# Editing a minibinder against a streptococcal NTF2 fold immunity protein

A phenylalanine on a strand of the target offers a binder both an aromatic ring to lean on and a backbone to pair with. Around it lie a helical face and a cluster of tyrosines. The target is an NTF2 fold immunity protein domain-containing protein from Streptococcus, and the binder is a 66-residue miniprotein.

Target sequence: MKINHFLNFSLDISETKERYLTEKNEEIIEELCQVLVEHSKIESDIFLKHQEINTYKKENNLPTHQTIPGEMELFDEFKEKLTPLAQKHLTDNCYKRGFSASFGSPGTYDFVLEPCRVKFIMKSKAKMFLEFSYGNDFWYHKQFIVKLTESDWKIDKISYRYGSNDDSLHVSRF

Starting binder: MKKKRYYVVAALQDRDGKLTVHYGIMDFPEDDNEDEMLEQIKKELKSTRSSWDVMSFFSEFLEDVN

Predicted starting complex, target first:
């Protein structure tokens, strides 16, 4: 079932050529949001399983940072669950940068489930730029370059910055 | 470059003072000291948890990585 995150279409389209303001491109943006929601769900499920391990550690007076049997397998499960999502939705260039080998709460893409602003820039038929701004005063920014491959739109680069005038852009992993 | 793999438990705090914990497996250059590890943890978590500050961390060595 498709999650429609943009029912009211609060997109900033001011830098997108009118020819690219199409229903099809809107659907591509919504599919990107669904990919981020799925990542958030996977990370949340792993985090909850890890909370059971923390309960065991507390009950047995073990330090939180001391590994126990089963704990490292959760990191393998996280990677295994993310792998098909990444293979389907990332370009080879983006995929080769790897995925995060960590999890927590809130999750990496939980911002898509909260109030955020989205800037959409499309100036050619094969490339989209999307920037999600979130947090207090929309201080945090996650940027996606999405490219048309042979048959599908895929995430080619993920970057982040923070602040209103920060020119420092850092590449991040899916 | 020769690296060491660690299990990392990081304590994070948001701008409202709420606390949480983050769990990761991270590879560090063989010669990194704790300050250098903290800087890499901060960099890694800014890419995923940009709204949170890393307050402290603990780690456990897992294995060498080539």
């Amino acid at each position: 079932m498709k999650i429609n995150h943009f029912l009211n279409f609060s997109l900033d389209i001011s830098e997108t050529k009118e020819r690219y303001l199409t229903e099809k491109n809107e659907e591509i943006i919504e599919e990107l949001c669904q990919v981020l929601v799925e990542h958030s769900k996977i990370e949340s499920d792993i985090f909850l399983k890890h909370q059971e391990i923390n309960t065991y550690k507390k009950e047995n007076n073990l330090p939180t940072h001391q590994t126990i049997p089963g704990e490292m397998e959760l990191f393998d499960e996280f990677k295994e669950k993310l792998t098909p999502l990444a293979q389907k939705h990332l370009t080879d260039n983006c995929y080769k940068r790897g995925f995060s080998a960590s999890f927590g709460s809130p999750g990496t893409y939980d911002f898509v489930l909260e109030p955020c602003r989205v800037k959409f820039i499309m100036k050619s038929k094969a490339k989209m730029f999307l920037e999600f701004s979130y947090g207090n005063d929309f201080w945090y920014h996650k940027q996606f370059i999405v490219k048309l491959t042979e048959s599908d739109w895929k995430i080619d680069k993920i970057s982040y910055r923070y602040g209103s005038n920060d020119d420092s852009l850092h590449v991040s992993r899916f | 470059m020769k690296k060491k793999r660690y299990y990392v438990v990081a304590a994070l705090q948001d701008r409202d003072g709420k606390l949480t914990v983050h769990y990761g497996i991270m590879d560090f250059p063989e010669d990194d000291n704790e300050d250098e590890m903290l800087e890499q943890i901060k960099k890694e978590l800014k890419s995923t948890r940009s709204s949170w500050d890393v307050m402290s961390f603990f780690s456990e060595f897992l294995e060498d990585v080539n």

Every structure and effect on binding described here comes from computation, not experiment. Each design is made from the best one so far, called the parent, and compared with it.

## Tyr23→Thr

It would seem that Tyr23→Thr leaves predicted affinity where it was. On the binder's second strand, tyrosine packs against target Phe47, His50 and Phe103 and hydrogen-bonds to Asn54. Threonine loses Phe47 and Asn54 but keeps the other packing and the backbone pairing with Phe103, which may be enough.

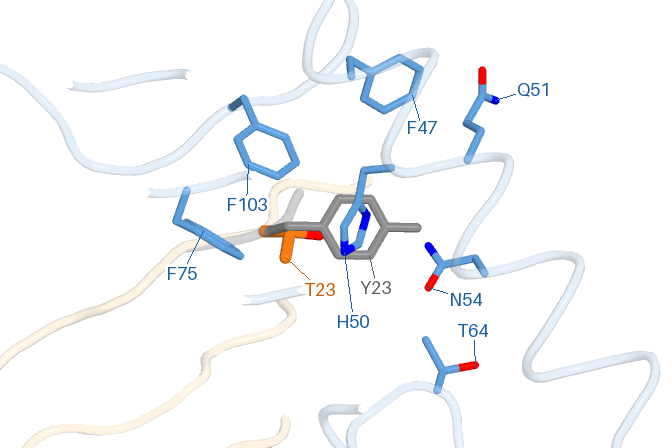
Tyr23→Thr, with the old side chain gray, the new one orange, and target residues including Phe47, His50 and Phe103 blue. Here and below, any dashes link polar atoms that lie close in one sampled model; the text goes by what most predictions agree on, which may be fewer bonds.

## Asp16→His

Given Asp16→His, the binder is expected to bind no differently. This loop aspartate only grazes target Asn136, and histidine finds no lasting partner, so there seems little to lose.

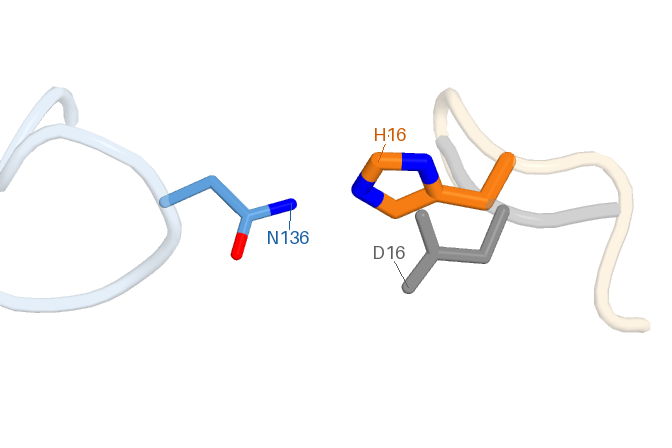
Asp16→His beside target Asn136.

## Tyr23→Met

Modelled binding, given Tyr23→Met, stays level. Flexible, nonpolar methionine preserves the packing against target Phe47, His50 and Phe103, along with the backbone pairing. The hydrogen bond to target Asn54 again looks dispensable.

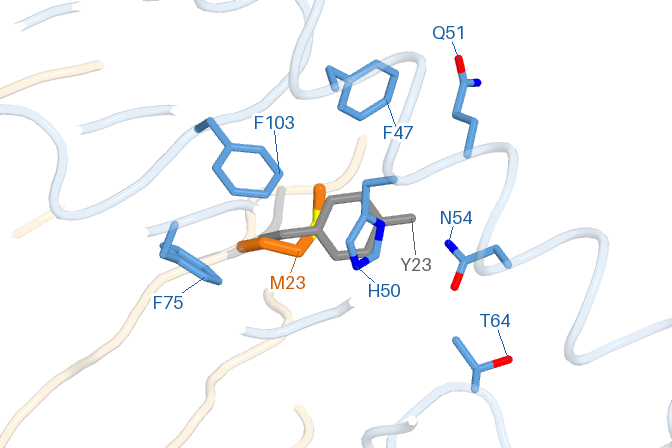
Tyr23→Met among target Phe47, His50, Asn54 and Phe103.

## Thr20→Gly

The predicted effect of Thr20→Gly on binding is a large improvement. Threonine, on the second strand, hydrogen-bonds to the backbone of target Ser105, whereas glycine hardly reaches it. However, neighbouring binder Val21 now pairs backbone to backbone with Ser105 and packs against target Phe47. Removing the side chain plausibly lets the strands settle together, outweighing binder His22's lost contacts with target Phe103. This design becomes the parent.

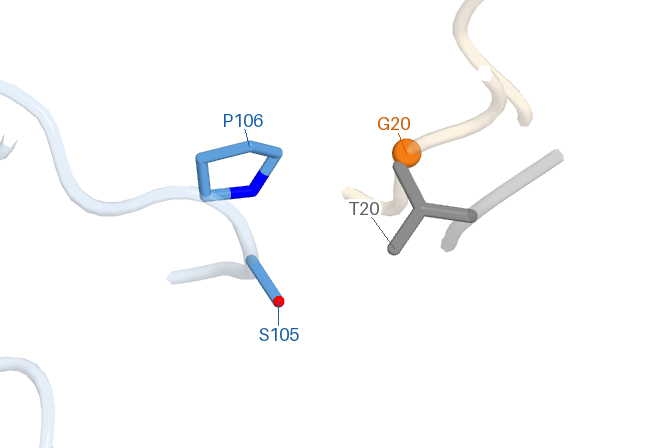
Thr20→Gly beside target Ser105 and Pro106.

## Ser51→Leu

Carrying Ser51→Leu, the binder forms a modelled interaction that matches the parent's. This loop position keeps its packing against target Tyr140 and adds Tyr162, but its backbone no longer hydrogen-bonds to Tyr140. The gain and loss may cancel.

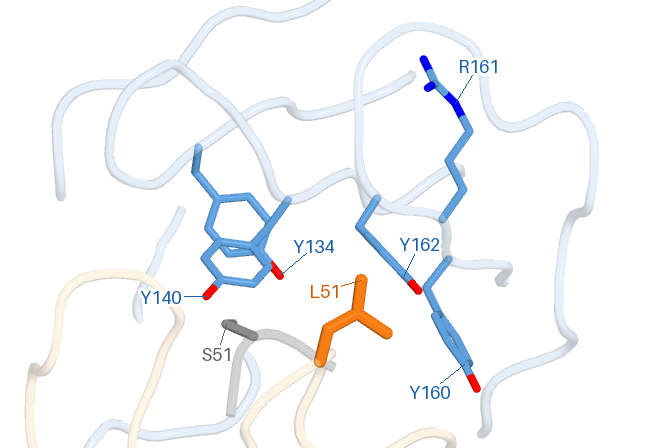
Ser51→Leu near target Tyr140 and Tyr162.

## Arg49→Asn

Arg49→Asn appears to leave computed affinity unchanged. The loop arginine forms a salt bridge with target Glu43, rests on Gly104 and hydrogen-bonds to the backbone of Pro106. The shorter asparagine merely brushes the surface. New contacts from binder His22 to target Ser102 and Phe103 may compensate.

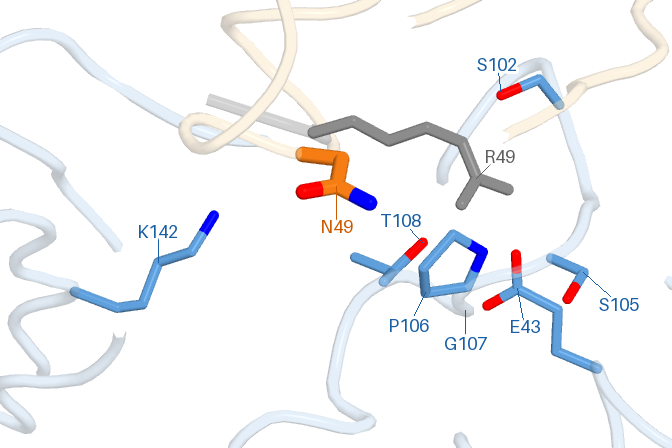
Arg49→Asn with target Glu43, Pro106 and Thr108.

## Tyr7→Asn

With Tyr7→Asn, the binder is predicted to hold the target about as well. This first-strand tyrosine hydrogen-bonds to target His50 and Glu71 and nestles among His65, Thr67, Met72 and Phe75. Asparagine bonds to Thr67 and Glu71 and still touches Met72. The contacts do not explain why shedding so much packing costs so little.

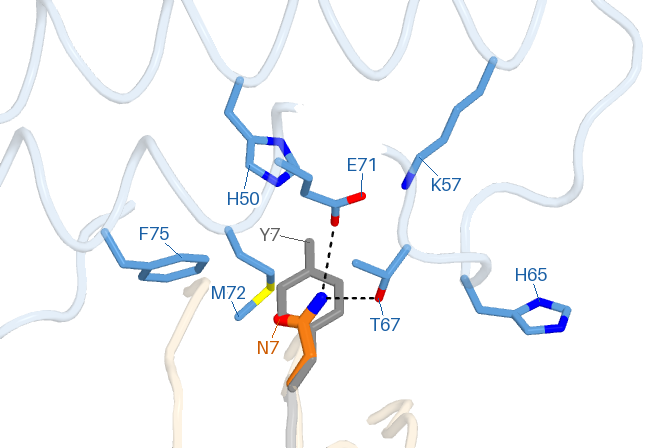
Tyr7→Asn among target His50, Thr67, Glu71 and Met72.

## Ser50→Gln

Predicted binding holds steady with Ser50→Gln. The loop serine lies against target Tyr160. Glutamine reaches further, adding packing with Tyr162 and hydrogen bonds to Tyr134 and the His141 backbone. Such bonds may only repay the cost of stripping water from a polar group.

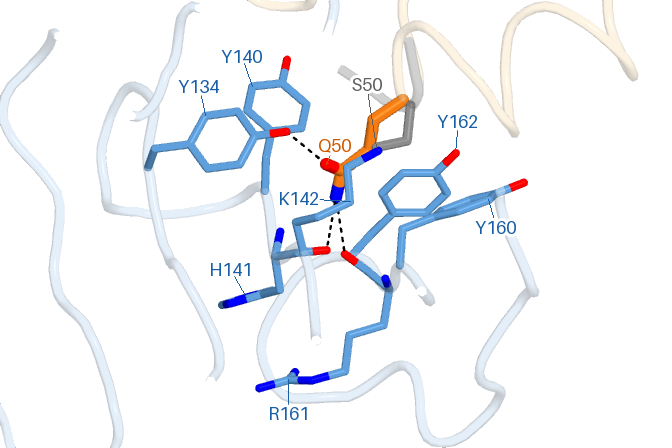
Ser50→Gln with target Tyr134, His141, Tyr160 and Tyr162.

## Arg49→His

Judged against the parent, the computed effect of Arg49→His is neutral. Histidine exchanges arginine's contacts, including the salt bridge to target Glu43, for packing and a hydrogen bond with target Thr108. The charge pair appears replaceable.

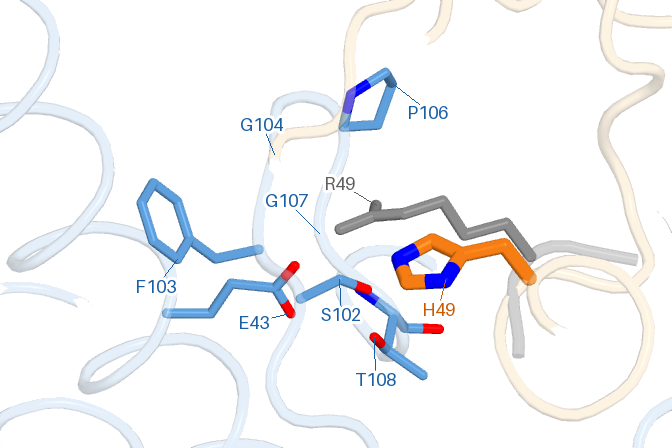
Arg49→His near target Glu43 and Thr108.

## Arg49→Pro

With Arg49→Pro, the modelled interaction is about as strong as the parent's. Proline cannot form a salt bridge and only skims target Pro106, Gly107 and Thr108. As in the asparagine and histidine designs, binder His22 gains contacts, here with target Ser102, which may offset the loss.

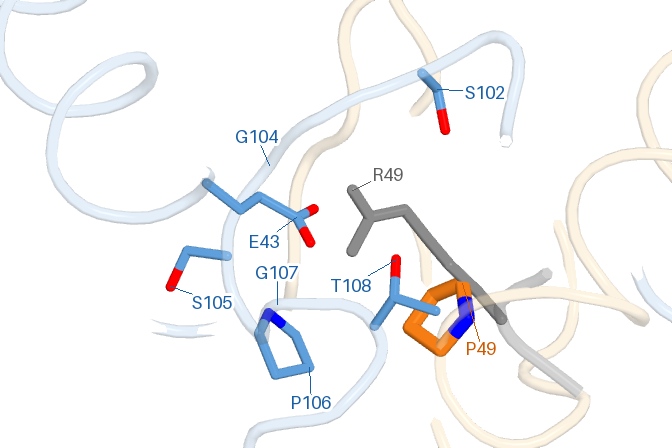
Arg49→Pro near target Glu43, Pro106, Gly107 and Thr108.

## Ser50→Trp

Ser50→Trp seems to leave predicted affinity at the parent's level. Serine's contact with target Tyr160 gives way to packing against Tyr134 and Tyr140 and a hydrogen bond to Tyr134. These tyrosines apparently accommodate a large ring without rewarding it.

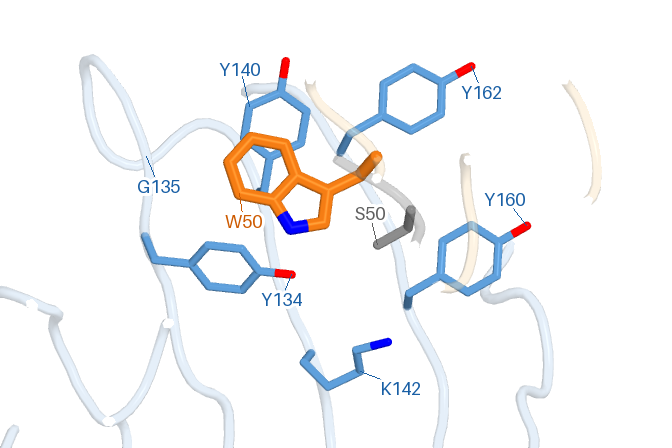
Ser50→Trp among target Tyr134, Tyr140 and Tyr160.

## Ser47→Lys

If the binder is given Ser47→Lys, it is expected to bind far better. This helix position keeps its backbone hydrogen bond to target Ser172, while its packing shifts to Arg173, with which it also forms a backbone-to-backbone bond. Elsewhere, binder Arg15, Asp16 and Ser50 gain hydrogen bonds to target Tyr140, Asn136 and Lys142, respectively.

Lysine puts a positive charge near target Arg173, but its long nonpolar stem and the new bonds probably outweigh the repulsion. The edit joins Thr20→Gly in the parent.

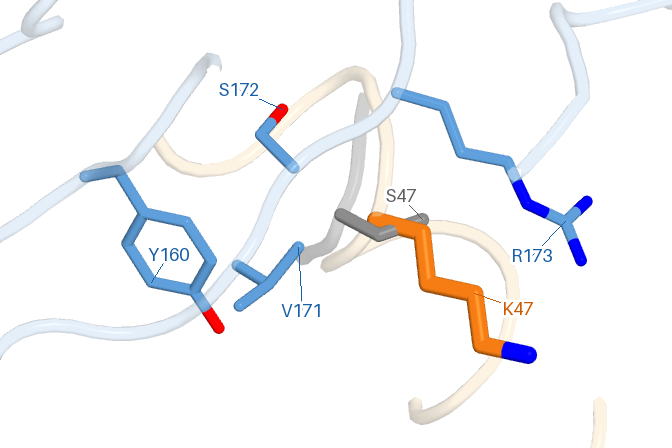
Ser47→Lys beside target Ser172 and Arg173.

## Ile25→Val

Computed binding, given Ile25→Val, stays level. The second-strand isoleucine touches target Met72 and Phe75. Valine, a carbon smaller, reaches only Phe75, which seems sufficient on this nonpolar patch.

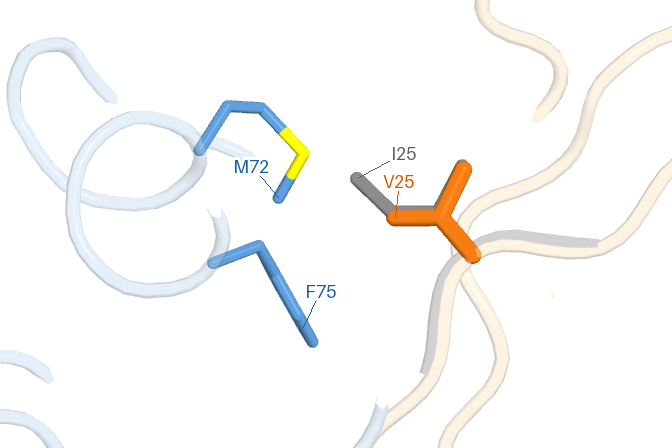
Ile25→Val beside target Met72 and Phe75.

## Trp52→Ile

The predicted effect of Trp52→Ile is a reduction in binding. Both side chains meet target Pro106 from a binder loop, but a flat aromatic face may cover the proline ring better than a branched chain does. Binder Lys46 also loses its hydrogen bond to target Tyr162. Tryptophan stays.

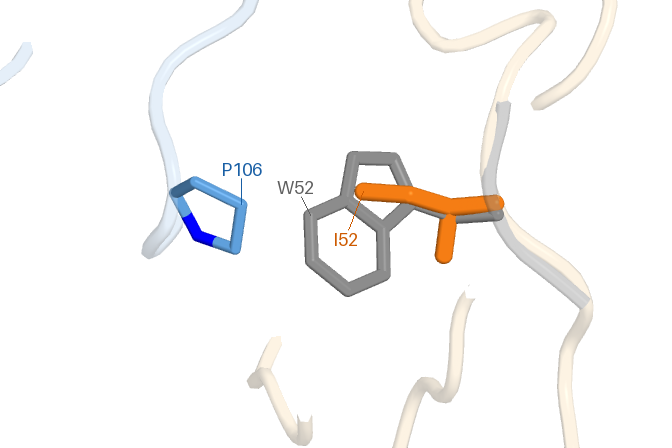
Trp52→Ile beside target Pro106.

## Arg15→Trp

Carrying Arg15→Trp, the binder forms a weaker modelled interaction than the parent. The loop arginine lies against target Trp139 and Tyr140, and its backbone hydrogen-bonds to Tyr140. Tryptophan retains only the Tyr140 packing, while binder Asp16 and Ser50 lose their bonds to target Asn136 and Lys142. A slender cation may fit these rings better than a rigid aromatic group.

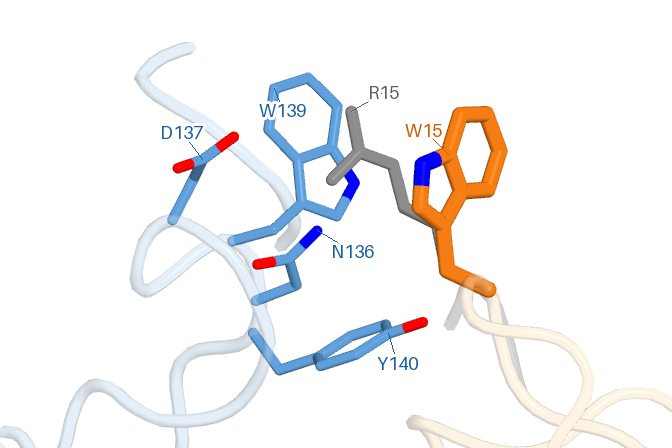
Arg15→Trp with target Asn136, Trp139 and Tyr140.

## Arg15→Asp

It would seem that Arg15→Asp leaves predicted affinity far lower. Aspartate hydrogen-bonds to target Tyr140 but packs against neither it nor Trp139. Binder Asp16 loses hold of target Asn136, and binder Lys47 loses its backbone bond with target Arg173. A short anion is probably a poor partner for aromatic faces, and nearby target Asp137 may repel it.

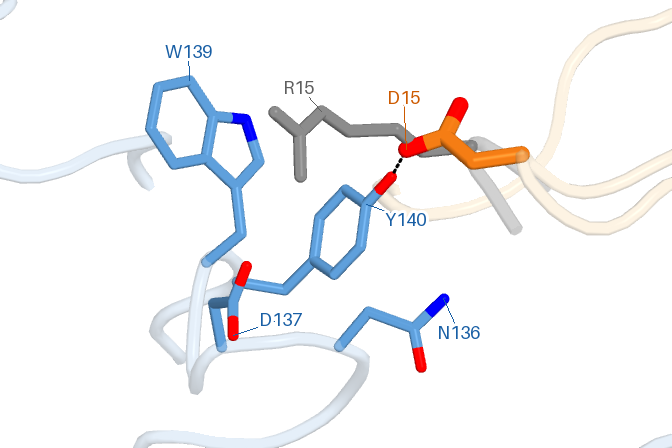
Arg15→Asp with target Asp137, Trp139 and Tyr140.

## Tyr23→Ser

Given Tyr23→Ser, the binder is predicted to bind worse. Serine keeps the backbone pairing and touches target Phe75 and Phe103, but loses Phe47, His50 and Asn54. Threonine and methionine both retain His50, so that packing may be the difference, although those designs have an earlier parent.

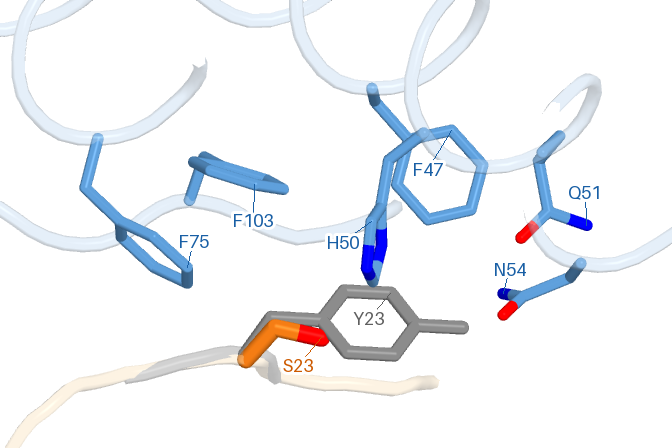
Tyr23→Ser among target Phe47, His50, Phe75 and Phe103.

## His22→Asn

Modelled binding rises with His22→Asn. In the parent, this second-strand histidine makes only glancing contact with target Ser102, Phe103 and Gly104. Asparagine hydrogen-bonds to Ser102, and binder Thr48 gains packing against target Arg173. The compact amide may sit more comfortably along the paired strands. The edit is kept.

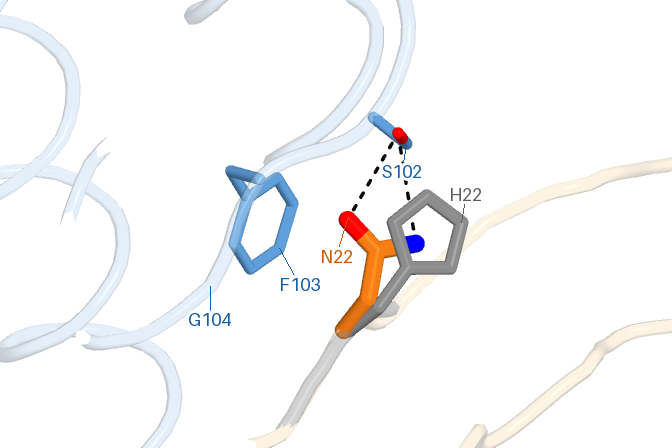
His22→Asn beside target Ser102, Phe103 and Gly104.

## Thr20→Gly/His22→Asn/Ser47→Lys

The best design overall carries Thr20→Gly/His22→Asn/Ser47→Lys. It is predicted to bind far better than the starting binder, and its interface is modelled with confidence.

Final sequence: MKKKRYYVVAALQDRDGKLGVNYGIMDFPEDDNEDEMLEQIKKELKKTRSSWDVMSFFSEFLEDVN

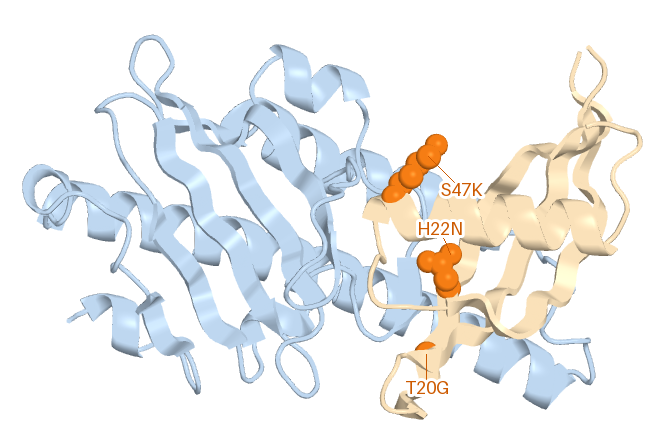
The final complex, with the target pale blue, the binder pale orange, and side chains that differ from the start as orange spheres.

## What this target wants from a binder

The predictions favor a binder strand whose Val21 and Tyr23 pair with the backbone of target Ser105 and Phe103. Along that strand, they prefer glycine at 20, a compact hydrogen-bonding side chain at 22, and enough bulk at 23 to reach target His50.

Beyond the strand, they favor binder Lys47 against target Arg173, binder Arg15 across target Trp139 and Tyr140, and binder Trp52 on target Pro106. Binder positions 7, 16, 25, 49, 50 and 51 tolerate the single edits tried without gain, even when contacts are added.

The choices to avoid, on these predictions, are serine at binder position 23, isoleucine at 52, and tryptophan or especially aspartate at 15.